# Nanobody substitutions against an SCP2 domain-containing protein

A surface rich in methionine and phenylalanine offers a binder flexible, nonpolar material to pack against, but few side chains to hydrogen-bond with. The problem is to cover it closely while satisfying the polar groups around it. Here that surface belongs to an SCP2 domain-containing protein from Alphaproteobacteria, and the binder is a 121-residue nanobody. All structures and binding outcomes are computer predictions, not measurements.

Target sequence: MRYLPRVPITGQSVAQTPGKASGSGATDRRNKMSDVIDGAVAALQNKLSGGFDGTAKFVIPGEGALMIDGAGVRAGDEEADVTLTADAETFKAILDGELNPTAAFMGGKLSVDGNMGLAMQLGSALA

Starting nanobody: QVQLQESGGGLVQAGGSLRLSCAASGRTFGILIMGWFRQAPGTEREFVAAIERGDGKTYYADSVKGRFTISIDKAKNTVYLQMNSLKPEDTAVYYCAAIYADYSGKYTHYWGQGTQVTVSS

Predicted starting complex, target first:
Amino acid sequence: MRYLPRVPITGQSVAQTPGKASGSGATDRRNKMSDVIDGAVAALQNKLSGGFDGTAKFVIPGEGALMIDGAGVRAGDEEADVTLTADAETFKAILDGELNPTAAFMGGKLSVDGNMGLAMQLGSALA
Amino acid sequence: QVQLQESGGGLVQAGGSLRLSCAASGRTFGILIMGWFRQAPGTEREFVAAIERGDGKTYYADSVKGRFTISIDKAKNTVYLQMNSLKPEDTAVYYCAAIYADYSGKYTHYWGQGTQVTVSS
Repeated sequence: MRYLPRVPITGQSVAQTPGKASGSGATDRRNKMSDVIDGAVAALQNKLSGGFDGTAKFVIPGEGALMIDGAGVRAGDEEADVTLTADAETFKAILDGELNPTAAFMGGKLSVDGNMGLAMQLGSALA
Repeated sequence: QVQLQESGGGLVQAGGSLRLSCAASGRTFGILIMGWFRQAPGTEREFVAAIERGDGKTYYADSVKGRFTISIDKAKNTVYLQMNSLKPEDTAVYYCAAIYADYSGKYTHYWGQGTQVTVSS
């Protein structure tokens, strides 16, 4: 039986077990997409602290997606009651208050698929 | 299936007022939002104002807040843009826009042909 000196950490040395490869092989792609998505998640969490009565998904083509529901905002690409799609520049402008979400939708910079009532509720919370 | 017809454009002196109208015809029952965009030569089309047909909530670009007022006559399916304190930089073609929802929850954008507004100093 090996004596494994626990103190120096055993867990540390041999058990770098939890793997640095946190997240497996998709880490590189997740990191690149999540930089924009992580920023969007943080900004939305601040604006939507009161929760949301449904499930919404924001899709930023080429970057990824995030989810909004009663538990909050997180990165993810799952089914939702409403899906909003726009490029990163448009989402940033909306979150910064420089572009009204209704204006973006009417102008075609923001697409909506699904429950428009939820989309309007979300747009009002972001204003 | 929805046609939008703008009217009320023209030439006006700076400081003056003008009222635009946009009448919707065709299958108008599904219209959710109507509004106005404008485009000056060499620029991108820019949002001006919008109004929700159901509850009348309004939205304005910062450049027109306090000067322009959007309203709707639901019975006539007509949206109006009252433009006060006009400035030369308001010179543009003004386009009516509408968002239509069908029963399946799909949304269609409709545009009018535009009406010219020219503000002289």

Numbering is sequential along each chain and follows no antibody scheme. In the starting model, binder I33 in CDR1 lies against target T102, F105, M106 and M120, and binder L32 meets target M116. The binder's framework contributes F37, against target M106 and G107, and F47, against target A103. CDR2 and CDR3 complete the interface. Each design is built from and compared with the current lead, initially the starting nanobody.

## 1. Y59T and I99Y

Combining Y59T in CDR2 with I99Y in CDR3 gives a poorer predicted binder. In the current lead, binder Y59 rests on target N100 and T102, and binder I99 on target F105 and M106. The variant has no reliable pose. Threonine may be too short, or tyrosine too bulky, but the two effects cannot be separated.

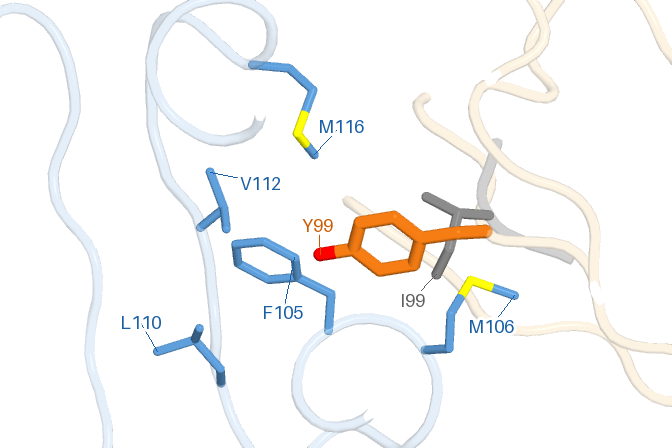
Binder I99Y near target F105, M106, L110, V112 and M116, with the old side chain gray, the new one orange and target residues blue. Only one of the repeated predictions is pictured each time, with dashes for its possible hydrogen bonds; the description keeps to bonds found in a majority of the models.

## 2. A97L

The CDR3 substitution A97L is disfavored by the calculation. Binder A97 only grazes target M106, and the leucine variant cannot be placed on the target with confidence. There may be too little room beside this helix for a larger, branched side chain.

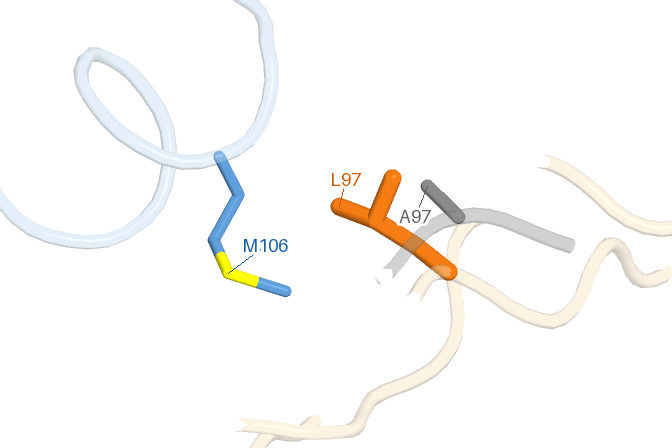
Binder A97L beside target M106.

## 3. H109F

H109F, in CDR3, is expected to reduce affinity. Binder H109 packs against target F105 and M106 and hydrogen-bonds to the F105 backbone. Phenylalanine keeps an aromatic ring but cannot make that bond. No dependable pose emerges, which suggests that packing alone is insufficient here.

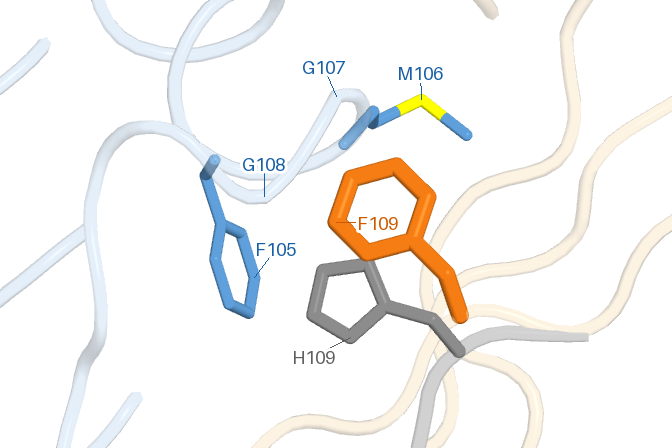
Binder H109F, overlaid on the earlier design's pose, with target F105, M106, G107 and G108.

## 4. I33V

With I33V in CDR1, the modelled interface deteriorates. Binder I33 sits among target T102, F105, M106 and M120, at the nonpolar center of the site. Valine is one carbon shorter and may leave this space underfilled, although the variant's pose is too uncertain to confirm it. The starting nanobody remains the current lead.

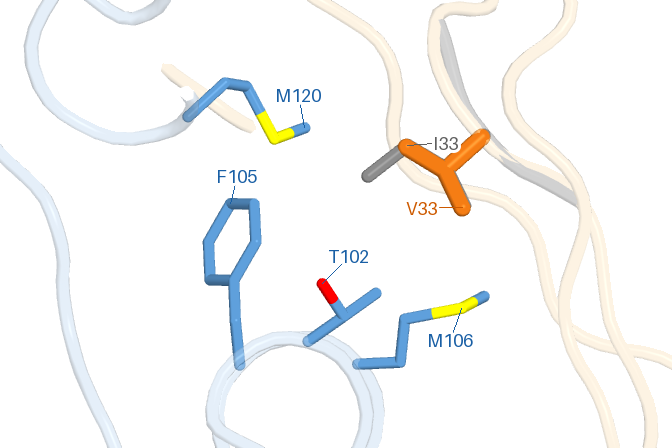
Binder I33V, overlaid on the earlier design's pose, with target T102, F105, M106 and M120.

## 5. E52L

Predicted binding is essentially unchanged by E52L in CDR2. Leucine might seem a natural partner for methionine, yet it only brushes target M120, against which binder E52 packs. Binder L32 also loses its contact with target M116. Added hydrophobicity brings no closer fit, and E52 is kept.

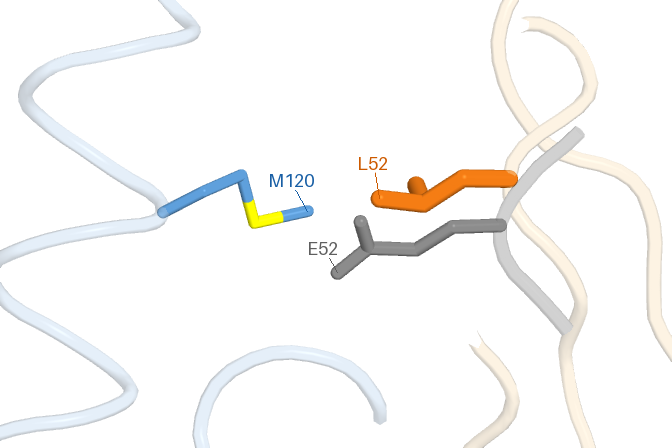
Binder E52L beside target M120.

## 6. Y59F

The calculation is indifferent to Y59F. Without the hydroxyl, the binder's ring still lies on target T102 but no longer on N100, and binder L32 again loses target M116. The hydroxyl and these contacts appear to contribute little in this setting. The substitution is not retained.

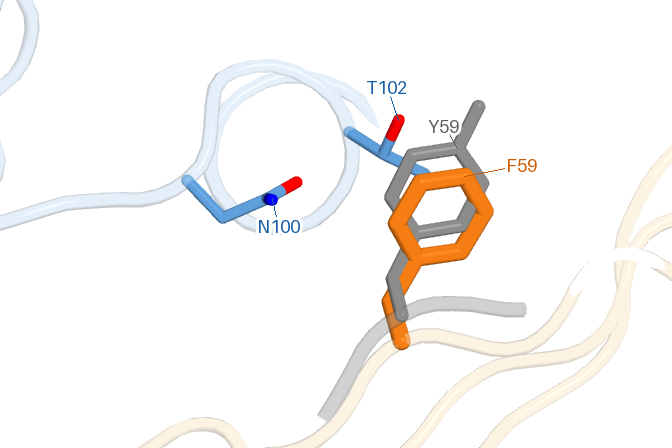
Binder Y59F with target N100 and T102.

## 7. Y59H

Y59H yields a better predicted binder. Histidine preserves the tyrosine's packing against target N100 and T102 and adds hydrogen bonds to both. Its ring nitrogens seem well placed for this polar edge of the site, where tyrosine and phenylalanine offer only packing. Although binder H109 stops packing against target F105, this design becomes the current lead.

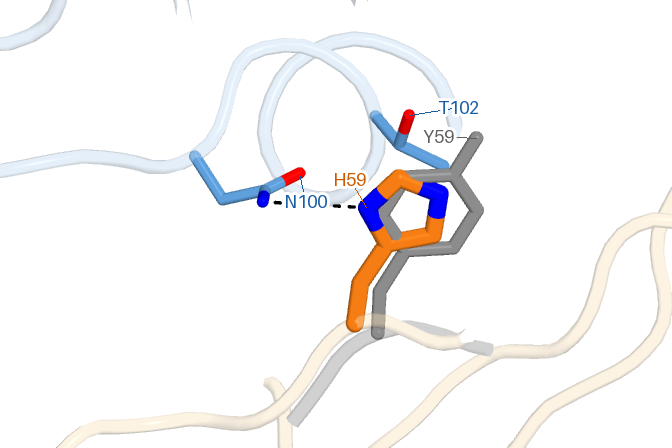
Binder Y59H with target N100 and T102.

## 8. Y107R

Y107R in CDR3 is expected to reduce affinity sharply. Binder Y107 covers target F105, V112 and M116 and hydrogen-bonds to the backbone of G114 and M116. The arginine variant has no credible pose. A long, charged side chain is plausibly hard to accommodate among these nonpolar residues.

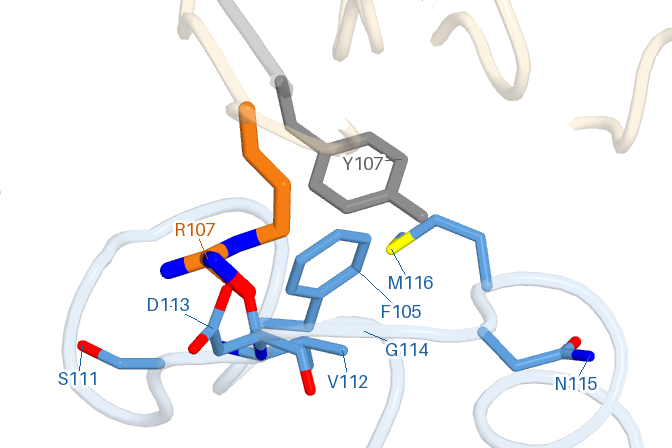
Binder Y107R with target F105 and the stretch from S111 to M116.

## 9. Y107N and H109R

When Y107N and H109R are introduced together in CDR3, the modelled interface improves greatly. Binder N107 keeps the tyrosine's contact with target F105 but gives up its other packing, and it hydrogen-bonds to the backbone of V112 instead of G114 and M116. Binder R109 retains the histidine's packing on target M106 and its bond to the F105 backbone, and adds a bond to the M106 backbone.

Amide and guanidinium groups are both good donors for exposed backbone carbonyls, which may explain the gain. Neither substitution is tested alone, so the credit belongs to the pair, and both enter the current lead.

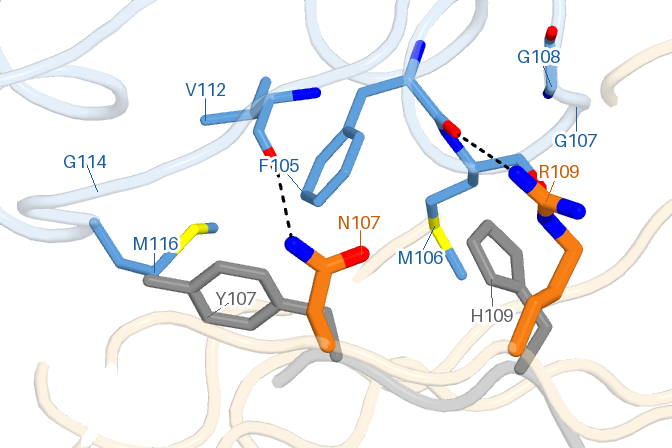
Binder Y107N and H109R with target F105, M106, G107, G108, V112, G114 and M116.

## 10. N107R

N107R produces a much poorer predicted binder. The current lead's N107 fits against target F105 while bonding to the V112 backbone, whereas the arginine variant lacks a trustworthy pose. Since tyrosine is accommodated here and arginine is disfavored in both backgrounds, charge or length is a likelier obstacle than bulk alone.

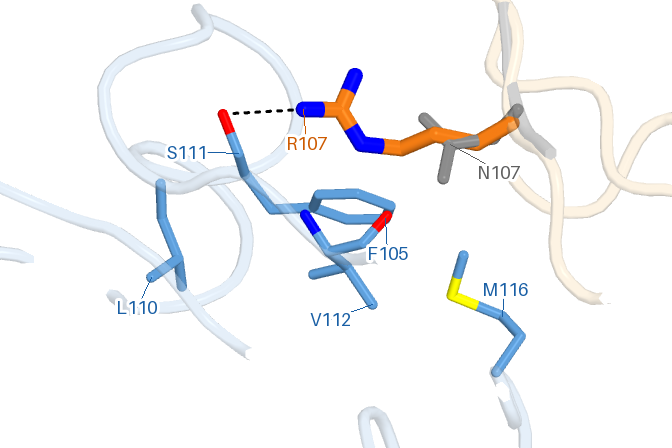
Binder N107R with target F105, L110, S111, V112 and M116.

## 11. A50V and A97L

The pairing of A50V in CDR2 with A97L in CDR3 is strongly disfavored by the calculation. Light contacts become full packing, with binder V50 against target T102 and M106 and binder L97 against M106. However, binder H59 loses both its hydrogen bond and its packing with target T102. The added bulk may shift the target helix away from the histidine.

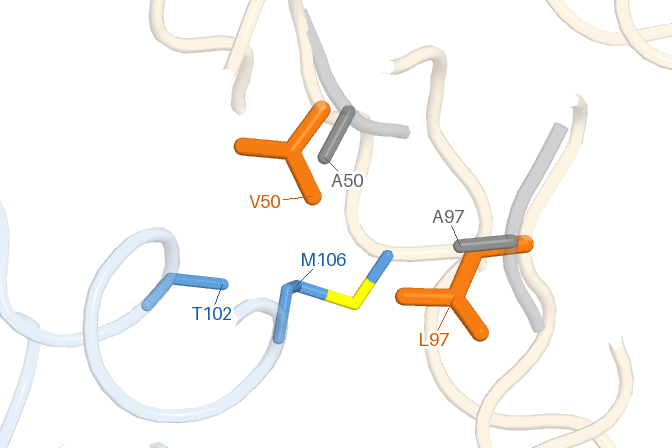
Binder A50V and A97L with target T102 and M106.

## 12. K57Q

K57Q in CDR2 leaves expected affinity about where it was. Binder K57 hydrogen-bonds to target S124, while the shorter glutamine scarcely reaches it. That bond seems to be worth little, perhaps because water competes for it. The current lead keeps K57.

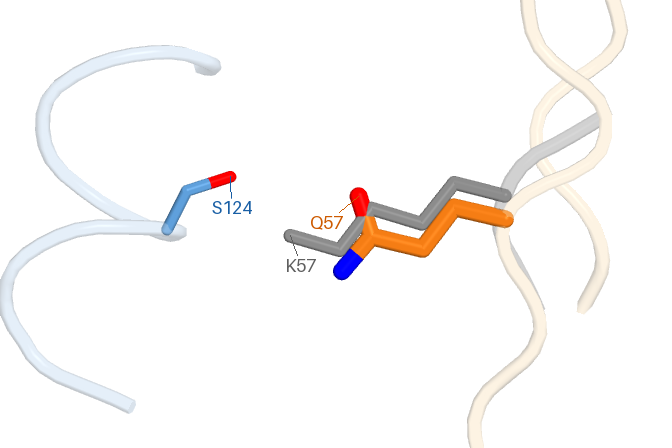
Binder K57Q beside target S124.

## 13. A97L in the current lead

Applied alone to the current lead, A97L is again expected to reduce affinity. Binder L97 packs against target M106, which the alanine only skims, and binder A50 also comes to pack against M106. These added contacts do not explain the decline, though crowding would be consistent with all the designs carrying L97.

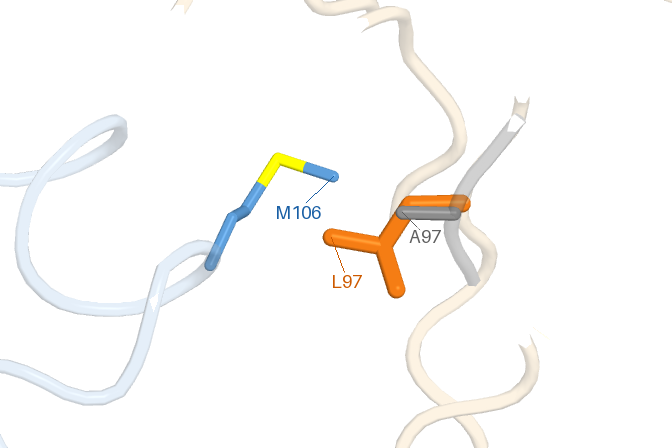
Binder A97L beside target M106.

## 14. H59Y and R109L

The modelled interface deteriorates severely with H59Y and R109L, and no pose can be assigned confidently. In the current lead, binder H59 hydrogen-bonds to target T102, and binder R109 to the backbone of target F105 and M106. Tyrosine made no such bond earlier, and a leucine side chain cannot make any. Both losses probably matter, in unknown proportions.

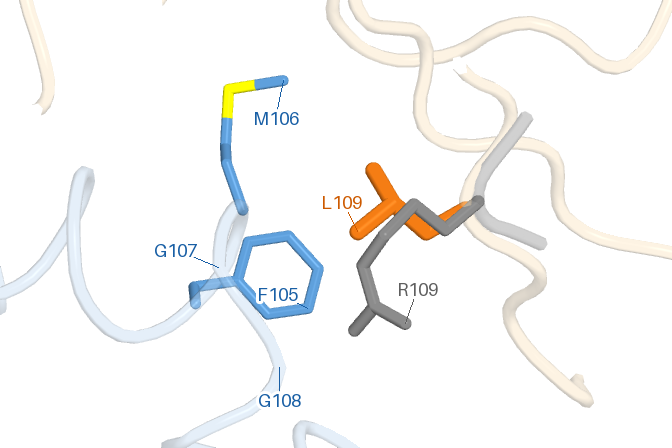
Binder R109L with target F105, M106, G107 and G108.

## 15. I99S and G105M

A far poorer predicted binder results from I99S and G105M, both in CDR3. Binder I99 packs against target F105 and M106, while binder G105 lightly touches target V112, D113 and G114. The variant's placement is unresolved. Serine removes nonpolar bulk and methionine adds a side chain where the loop approaches the target, so either could be responsible.

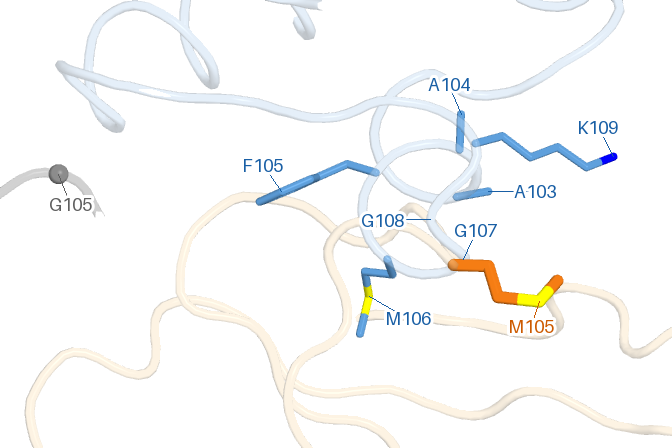
Binder G105M, overlaid on the earlier design's pose, with target residues A103 to K109, including F105 and M106.

## 16. S104G

S104G in CDR3 is expected to enhance affinity. Binder S104 has no consistent target contact, and the glycine only grazes target D113. The notable change is at nearby binder K106, which now packs against D113 and forms a salt bridge with it. Glycine permits backbone angles that are unfavorable for serine, so the benefit probably comes from letting the loop settle differently. This design becomes the current lead.

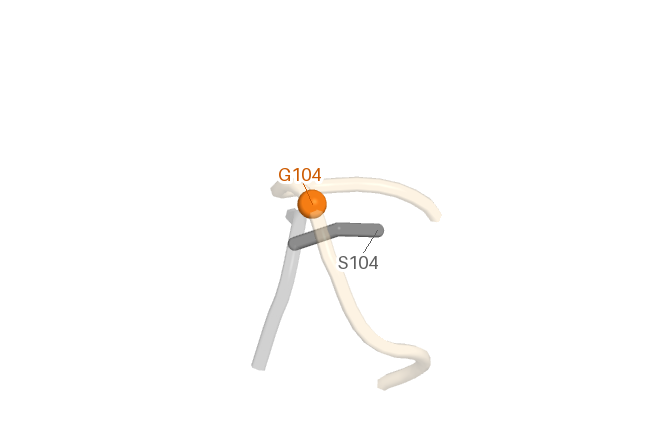
Binder S104G, with no target residue close enough to be drawn.

## 17. A50S and G105H

Together, A50S in CDR2 and G105H in CDR3 are heavily disfavored by the calculation. Binder S50, like the alanine, makes only marginal contact with target T102 and M106. Binder G105 forms a backbone-to-backbone hydrogen bond with target G114, which H105 exchanges for packing against G114 and N115.

Binder H59 also loses its hydrogen bonds to target N100 and T102, and binder K106 its packing on target D113. The new histidine may push the loop away, but a contribution from S50 cannot be excluded.

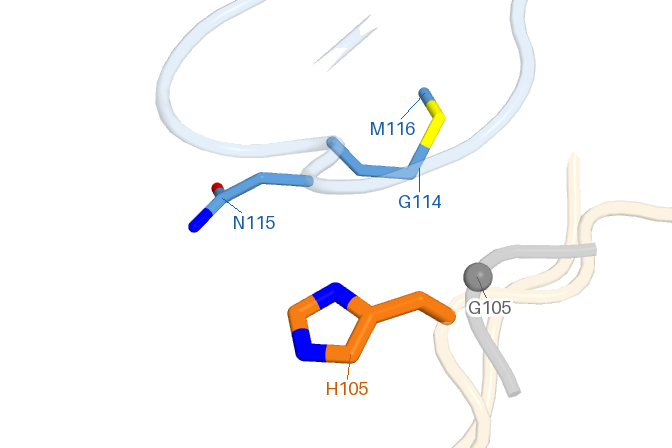
Binder G105H with target G114, N115 and M116.

## The final design and what the target wants

The best design overall is design 16, which carries Y59H, S104G, Y107N and H109R. It is a much better predicted binder than the starting nanobody, and its interface is modelled with confidence.

Final nanobody: QVQLQESGGGLVQAGGSLRLSCAASGRTFGILIMGWFRQAPGTEREFVAAIERGDGKTHYADSVKGRFTISIDKAKNTVYLQMNSLKPEDTAVYYCAAIYADYGGKNTRYWGQGTQVTVSS

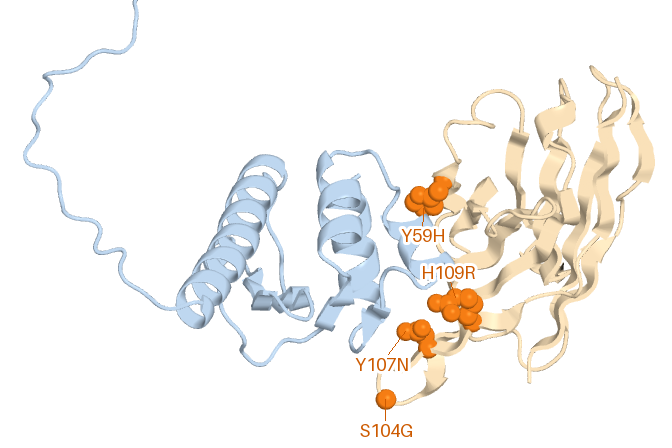
The final complex, with the target pale blue, the binder pale orange and side chains that differ from the start as orange spheres.

The predictions favor a closely fitted nonpolar core over target F105 and M106. Binder I33 is preferred to valine there, supported by binder I99 and F37, although I99 is only varied alongside other substitutions and F37 is untested.

Around that core, the favored changes bring polar contacts. Binder position 59 suits histidine, which bonds to target N100 and T102. Binder N107 and R109, favored as a pair, bond to the target backbone at V112 and at F105 and M106, respectively. Glycine at binder position 104 accompanies a salt bridge from binder K106 to target D113, while binder G105 bonds to the backbone of target G114. Binder positions 52 and 57 tolerate the substitutions tried, without benefit.

The calculations argue against arginine at binder position 107, nonpolar side chains at 109 and leucine at 97. Replacing binder A50 or G105 also looks unpromising, on evidence from paired substitutions only. Overall, the predictions favor preserving the core's fit and supplying hydrogen-bond partners at its rim over adding hydrophobic bulk.